The target is 50S ribosomal protein L7ae from Bacillota.

Target sequence: MNSGALWMASKVANTLGLAKRAGFVLVGSKMMDGIRTRKLSAVILATDASERTKKVVNDKCRYYEIPCYEHLSMPELSSALGFSHIAAVGITDEGFAKLAAASIEMR

Starting binder: MEDLKRLDRLLDDVALLFYIVKKGKISRKRGIKTFKRVLKYFLKKDPERFKKVLKENPDDLKYLREFGMEMAGSEKEIKEFVDEVMKEFEKAIK

Here is the predicted structure of the unmutated complex.
Amino acid sequence: MNSGALWMASKVANTLGLAKRAGFVLVGSKMMDGIRTRKLSAVILATDASERTKKVVNDKCRYYEIPCYEHLSMPELSSALGFSHIAAVGITDEGFAKLAAASIEMR
Amino acid sequence: MEDLKRLDRLLDDVALLFYIVKKGKISRKRGIKTFKRVLKYFLKKDPERFKKVLKENPDDLKYLREFGMEMAGSEKEIKEFVDEVMKEFEKAIK
Repeated sequence: MNSGALWMASKVANTLGLAKRAGFVLVGSKMMDGIRTRKLSAVILATDASERTKKVVNDKCRYYEIPCYEHLSMPELSSALGFSHIAAVGITDEGFAKLAAASIEMR
Repeated sequence: MEDLKRLDRLLDDVALLFYIVKKGKISRKRGIKTFKRVLKYFLKKDPERFKKVLKENPDDLKYLREFGMEMAGSEKEIKEFVDEVMKEFEKAIK
């Protein structure tokens, strides 16, 4: 059962799942509202989201000065959070946002 | 079966939380708040059913504590965090 807390910590998906269960995640229209009201400390945008979706989310995040990171495919993001089709997730907690950003690495 | 999968998820979340606090990525105080929120999430739908699952699997909780103590090593503050988390588990099960 020591399957390695180290490998679990290295996966952004596990961090997002923990954040969601702790109530620190917004998706869909609530995420978009969170960007506009500056409630979010970061947004994770799926690498395979449509170009239209990427443009909308990136433009809003830039305007409202919310860090936005492209990481994880839509299947990976949806699986980590238990949703069927999500292209992006907002993290409301600053600590978990920084943890997720660090796990994505600086590039 | 579904209950045991939920138990496994909770244990994985707590193991990860031990690691995150050990690495200093979040504070001990925030770690305790996070644990309480996660536990509430798992208890929300049918608290008596999930409490029964916890009571019926005491070895899983014992293993989790041992994992946390091994990770803490000689770091007193991390040992105290692990103990504090396990105390909150026992309070919630009662």

All structures and effects on binding here were computed, not measured, and reflect how a predicted interface was judged.

The first round changed I to M at position 26, in a binder loop where the isoleucine lay against the target's G95 and F96. The replacement was predicted to impair binding severely, and the starting design remained the running best. No reliable placement emerged for the variant, so the cause was unclear; in this version of the binder, a more flexible side chain may have settled poorly.

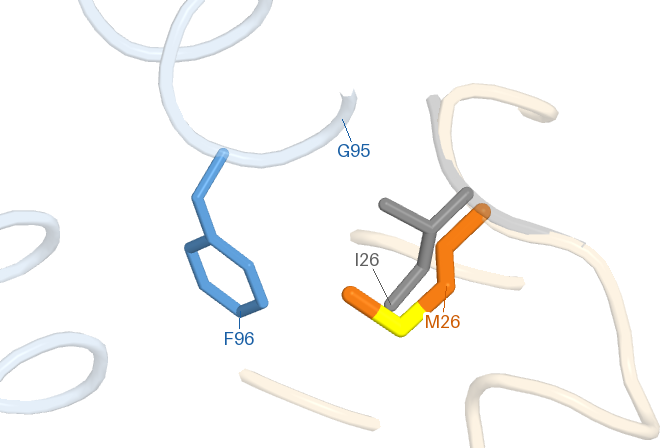
I to M at position 26, with the old side chain in gray, the new one in orange, and target residues G95 and F96 in blue. Each close-up shows one of several predicted models, with close polar atoms joined by dashes; the text counts only contacts that most of the models share.

The second round tried I to S at position 26, the same loop contact with target G95 and F96. It scored far below the running best, and its position on the target was uncertain. Small, polar serine probably offered too little nonpolar surface to the ring of F96.

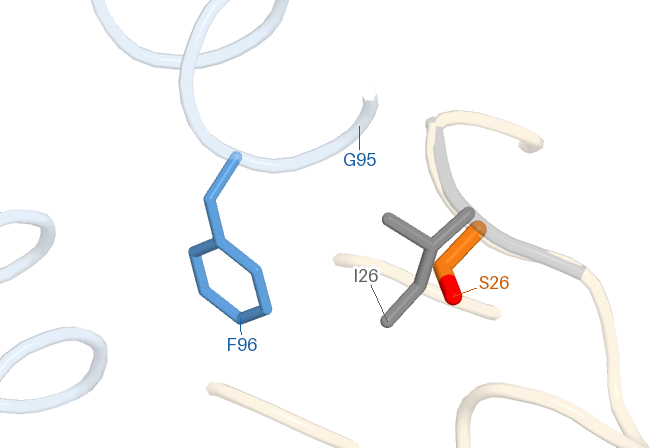
I to S at position 26, beside target G95 and F96.

Next, Y to F at position 41 was paired with E to D at position 70. The binder's Y41, in helix 2, rested on target R21, while E70, in helix 4, had no consistent partner. The pair came out behind in the prediction. The complex was too uncertain to read; losing the tyrosine hydroxyl may have mattered, but neither replacement was tested alone.

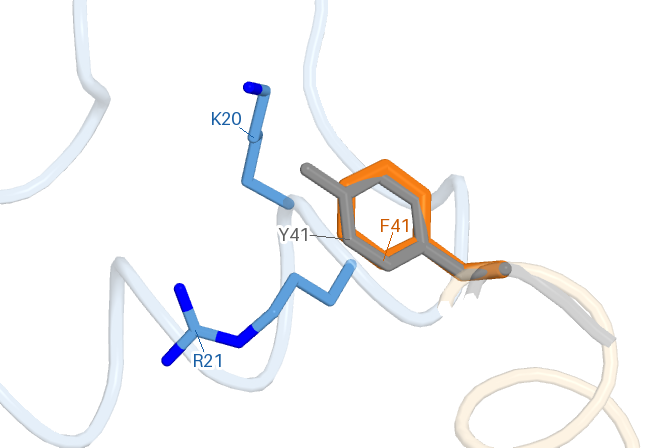
Y to F at position 41, near target K20 and R21.

Round four changed D to Q at position 13 and Y to N at position 19, both in helix 1. D13 touched target L18 and formed a salt bridge with R21, and Y19 lay against target L6 and A9. This variant underperformed in silico. It had no dependable binding mode, which could reflect the lost charge pair, the lost aromatic surface or both.

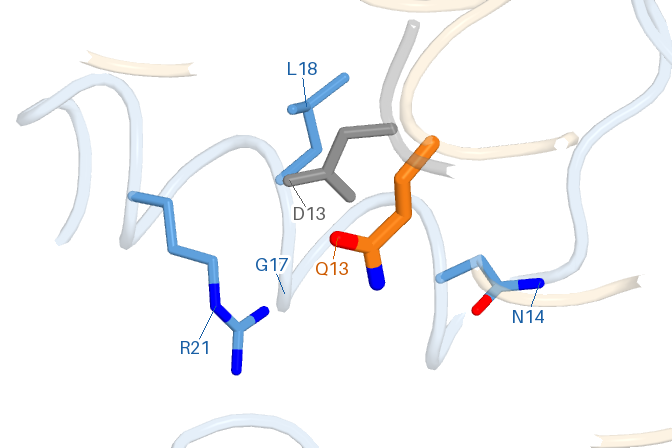
D to Q at position 13, with target N14, G17, L18 and R21.

Round five combined Y to Q at position 41 with F to P at position 42, where both helix 2 rings leaned on target R21. The result fell far behind the running best in the prediction and could not be placed reliably. Removing two rings from the arginine was probably costly, and proline, which lacks a backbone hydrogen bond donor, may also have distorted the helix.

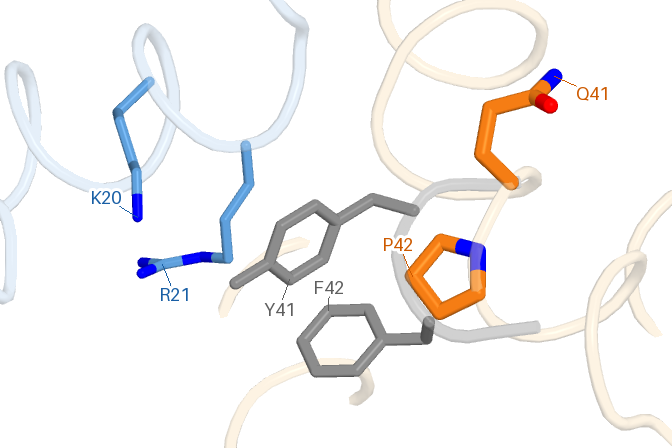
Y to Q at position 41 and F to P at position 42, by target K20 and R21.

In round six, the replacement was R to Q at position 9. This helix 1 arginine touched target R21, putting two positive charges close together. The change was predicted to improve binding and became the running best. Q9 still lay against R21, suggesting that a neutral side chain kept the useful contact while relieving the repulsion.

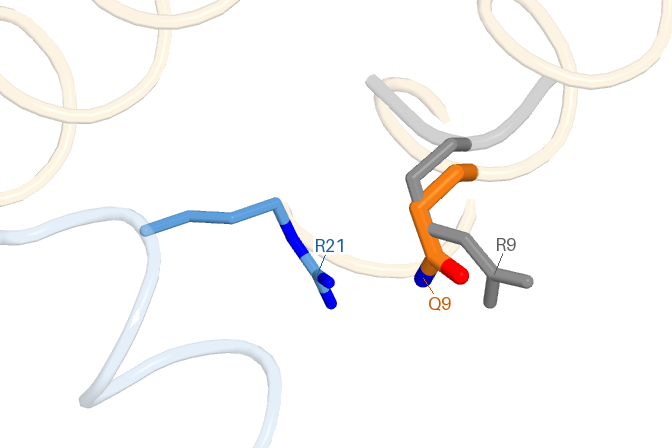
R to Q at position 9, next to target R21.

Round seven changed Y to W at position 63, in helix 4. The tyrosine had contacted target M1 in the starting design but had no steady partner in the running best. Tryptophan scored far below it, leaving the binder's placement in doubt. The interface contacts did not explain the loss.

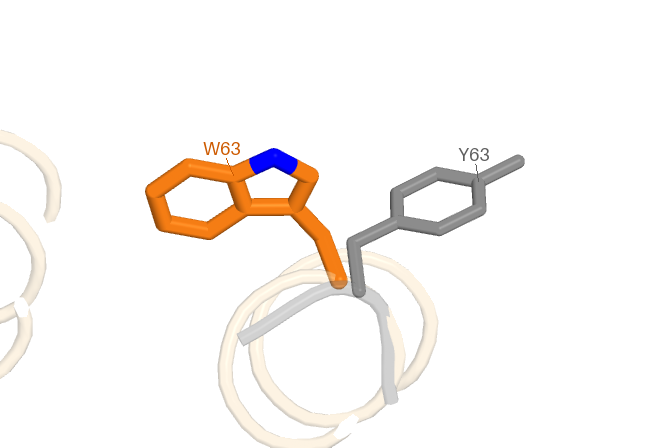
Y to W at position 63 of the binder.

Helix 1 then received A to Y at position 15 and L to V at position 16. A15 made no regular contact, whereas L16 sat against target N14 and L18. Together they were predicted to impair binding greatly. With no trustworthy complex to inspect, either could have been responsible: tyrosine adds considerable bulk, and valine is shorter than leucine and less suited to a helix.

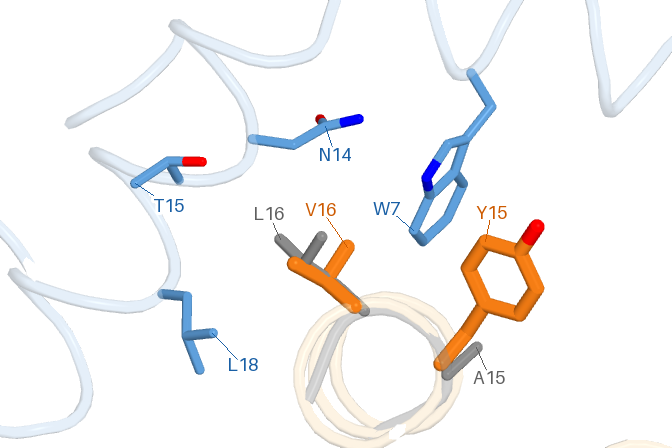
A to Y at position 15 and L to V at position 16, with target W7, N14, T15 and L18.

Round nine changed R to E at position 30 and R to A at position 37, both in helix 2. R30 formed a salt bridge with target D93; R37 hydrogen-bonded to the backbone of target A22 and lay across A22 and F24. The variant underperformed badly in silico and had no well-defined position. Glutamate would be expected to repel D93, and alanine could not supply the side-chain hydrogen bond, though their separate effects were unknown.

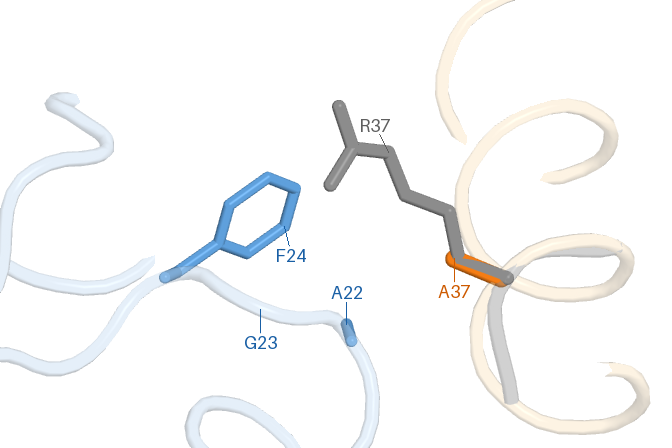
R to A at position 37, near target A22, G23 and F24.

Round ten brought D to K at position 12 and R to K at position 30. D12, in helix 1, no longer had a steady target contact, and R30 was paired with target D93. This design came out ahead in the prediction, so both replacements joined Q9 in the running best. K30 kept the salt bridge, consistent with a preference for positive charge there, while K12 found no regular partner. The contacts did not reveal which replacement helped.

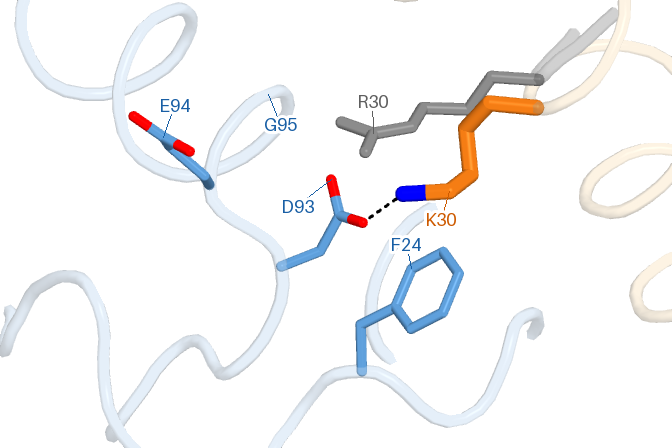
R to K at position 30, with target F24, D93, E94 and G95.

The next round paired L to Q at position 16 with I to V at position 26. The leucine touched target N14 and L18, and the isoleucine target G95 and F96. The pair scored below the running best. Q16 kept L18 and hydrogen-bonded to target T15, V26 kept F96, and the binder's F67 gained a contact with target W7. Those gains apparently did not offset the reduced nonpolar surface and the lost contacts with N14 and G95.

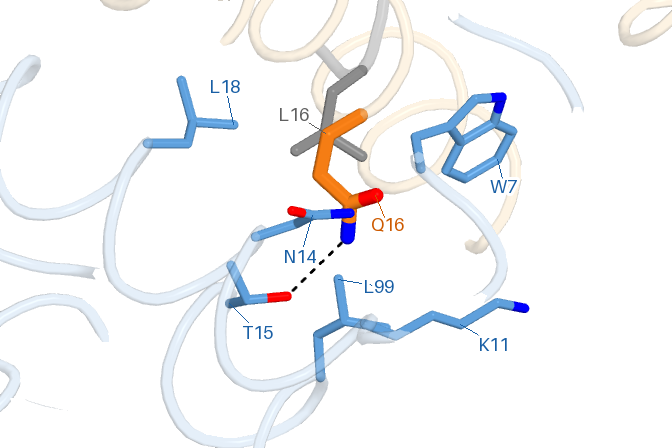
L to Q at position 16, among target W7, K11, N14, T15, L18 and L99.

Round twelve tested R to D at position 37, where arginine bonded to the target's A22 backbone and covered A22 and F24. A large impairment of binding was predicted. The binder shifted, and D37 only grazed target R21 and A22. Short, acidic aspartate probably could replace neither arginine's reach nor its hydrogen bond donation.

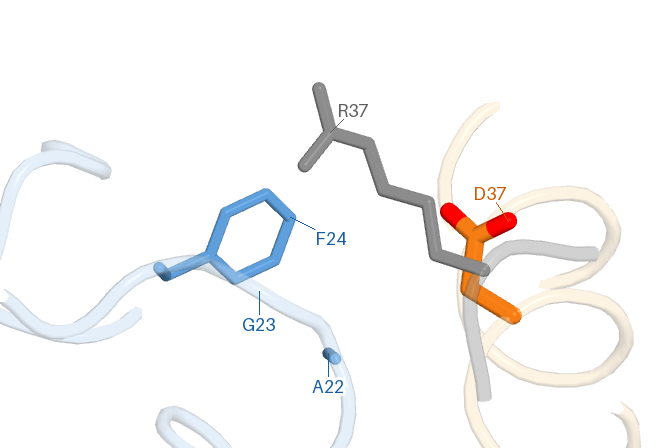
R to D at position 37, beside target A22, G23 and F24.

Round thirteen changed I to F at position 20, a helix 1 site then touching target F96 and L99. The variant outperformed the running best in silico and took its place. F20 met target T15, L18 and L99, although the binder's I26 lost its contact with target G95. The larger ring probably filled the mostly nonpolar space between these target helices more fully.

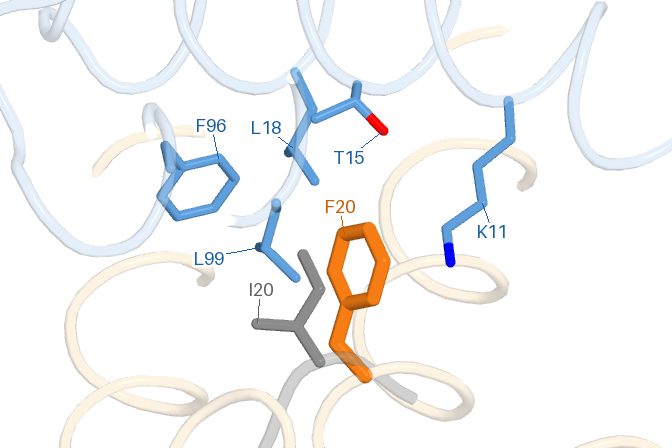
I to F at position 20, among target K11, T15, L18, F96 and L99.

Then came L to H at position 17, where the helix 1 leucine rested against target L18. It came out far behind in the prediction, without a credible placement. A polar ring likely suited this leucine-to-leucine contact poorly.

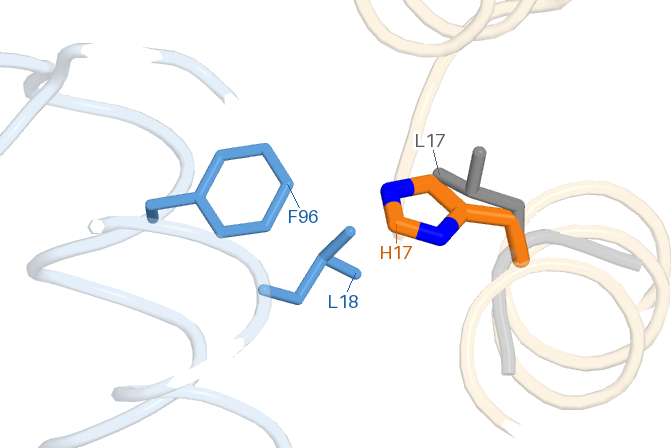
L to H at position 17, near target L18 and F96.

Round fifteen changed F to E at position 18 of the binder, a helix 1 site with no consistent target contact. The variant scored about level with the running best and was not carried forward. Glutamate did not engage the target either, which probably explained why so large a chemical change mattered so little.

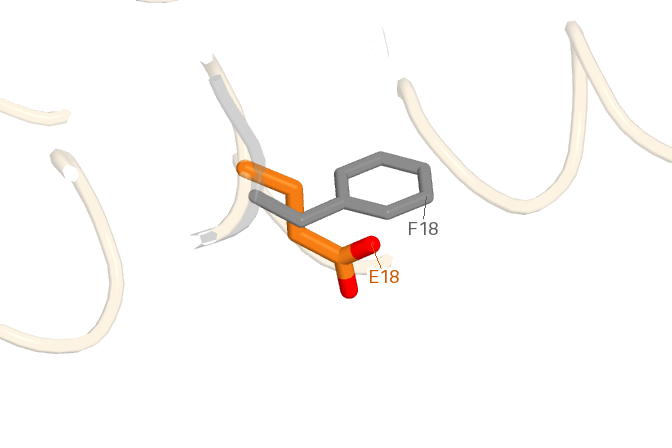
F to E at position 18 of the binder.

Round sixteen combined I to M at position 26 with D to S at position 60. By then I26 only brushed target L99, and D60, in helix 4, had no steady partner. The pair was predicted to improve binding and became the running best. M26 lay against target F96, while S60 made no regular contact. Methionine had fared very poorly in the first round, so its reach may have become useful only in the altered surroundings, perhaps because of F20. A contribution from S60 could not be excluded.

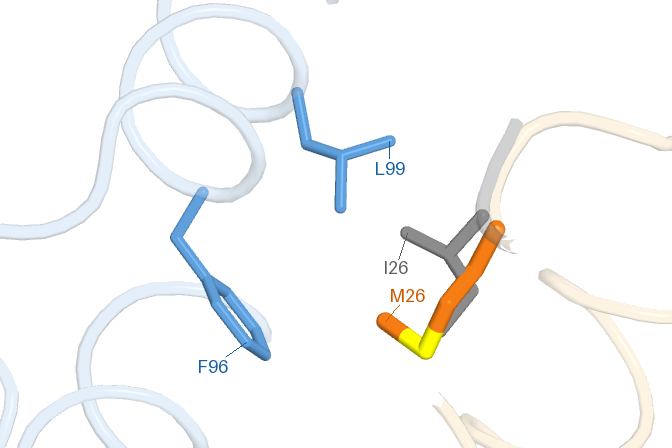
I to M at position 26, with target F96 and L99.

That design was the best overall, scoring far above the start with a confidently predicted interface. It carried Q9, K12, F20, M26, K30 and S60.

Final binder: MEDLKRLDQLLKDVALLFYFVKKGKMSRKKGIKTFKRVLKYFLKKDPERFKKVLKENPDSLKYLREFGMEMAGSEKEIKEFVDEVMKEFEKAIK

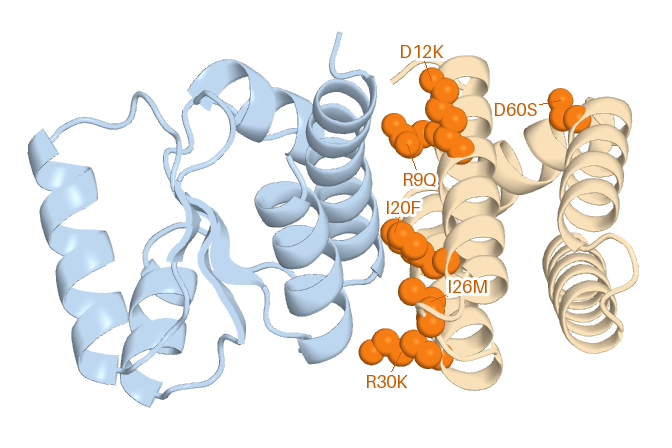
The final complex, with the target in pale blue, the binder in pale orange, and side chains that differ from the start as orange spheres.

For this target, the predictions favored a binder that surrounded its R21 with an acid at position 13, aromatic rings at 41 and 42, and a neutral side chain at 9. Tyrosine at 41 also hydrogen-bonded to target K20 in the final complex. Along the target's loops, they favored arginine at 37 for A22 and F24, and a positive side chain at 30 for D93.

The other main contacts were largely nonpolar: binder leucines at 16 and 17 against target L18, tyrosine at 19 against W7, and phenylalanine at 20 spanning L18 and L99. Position 26 did best with a hydrophobic side chain reaching target F96, the choice depending on the rest of the binder.

The predictions argued against a positive charge at 9, an acid at 37, polar residues at 17 or 26, and tryptophan at 63. Less certainly, because the replacements came in pairs, they also disfavored an acid at 30, proline in helix 2, and smaller or more polar side chains at the leucine and aromatic contacts.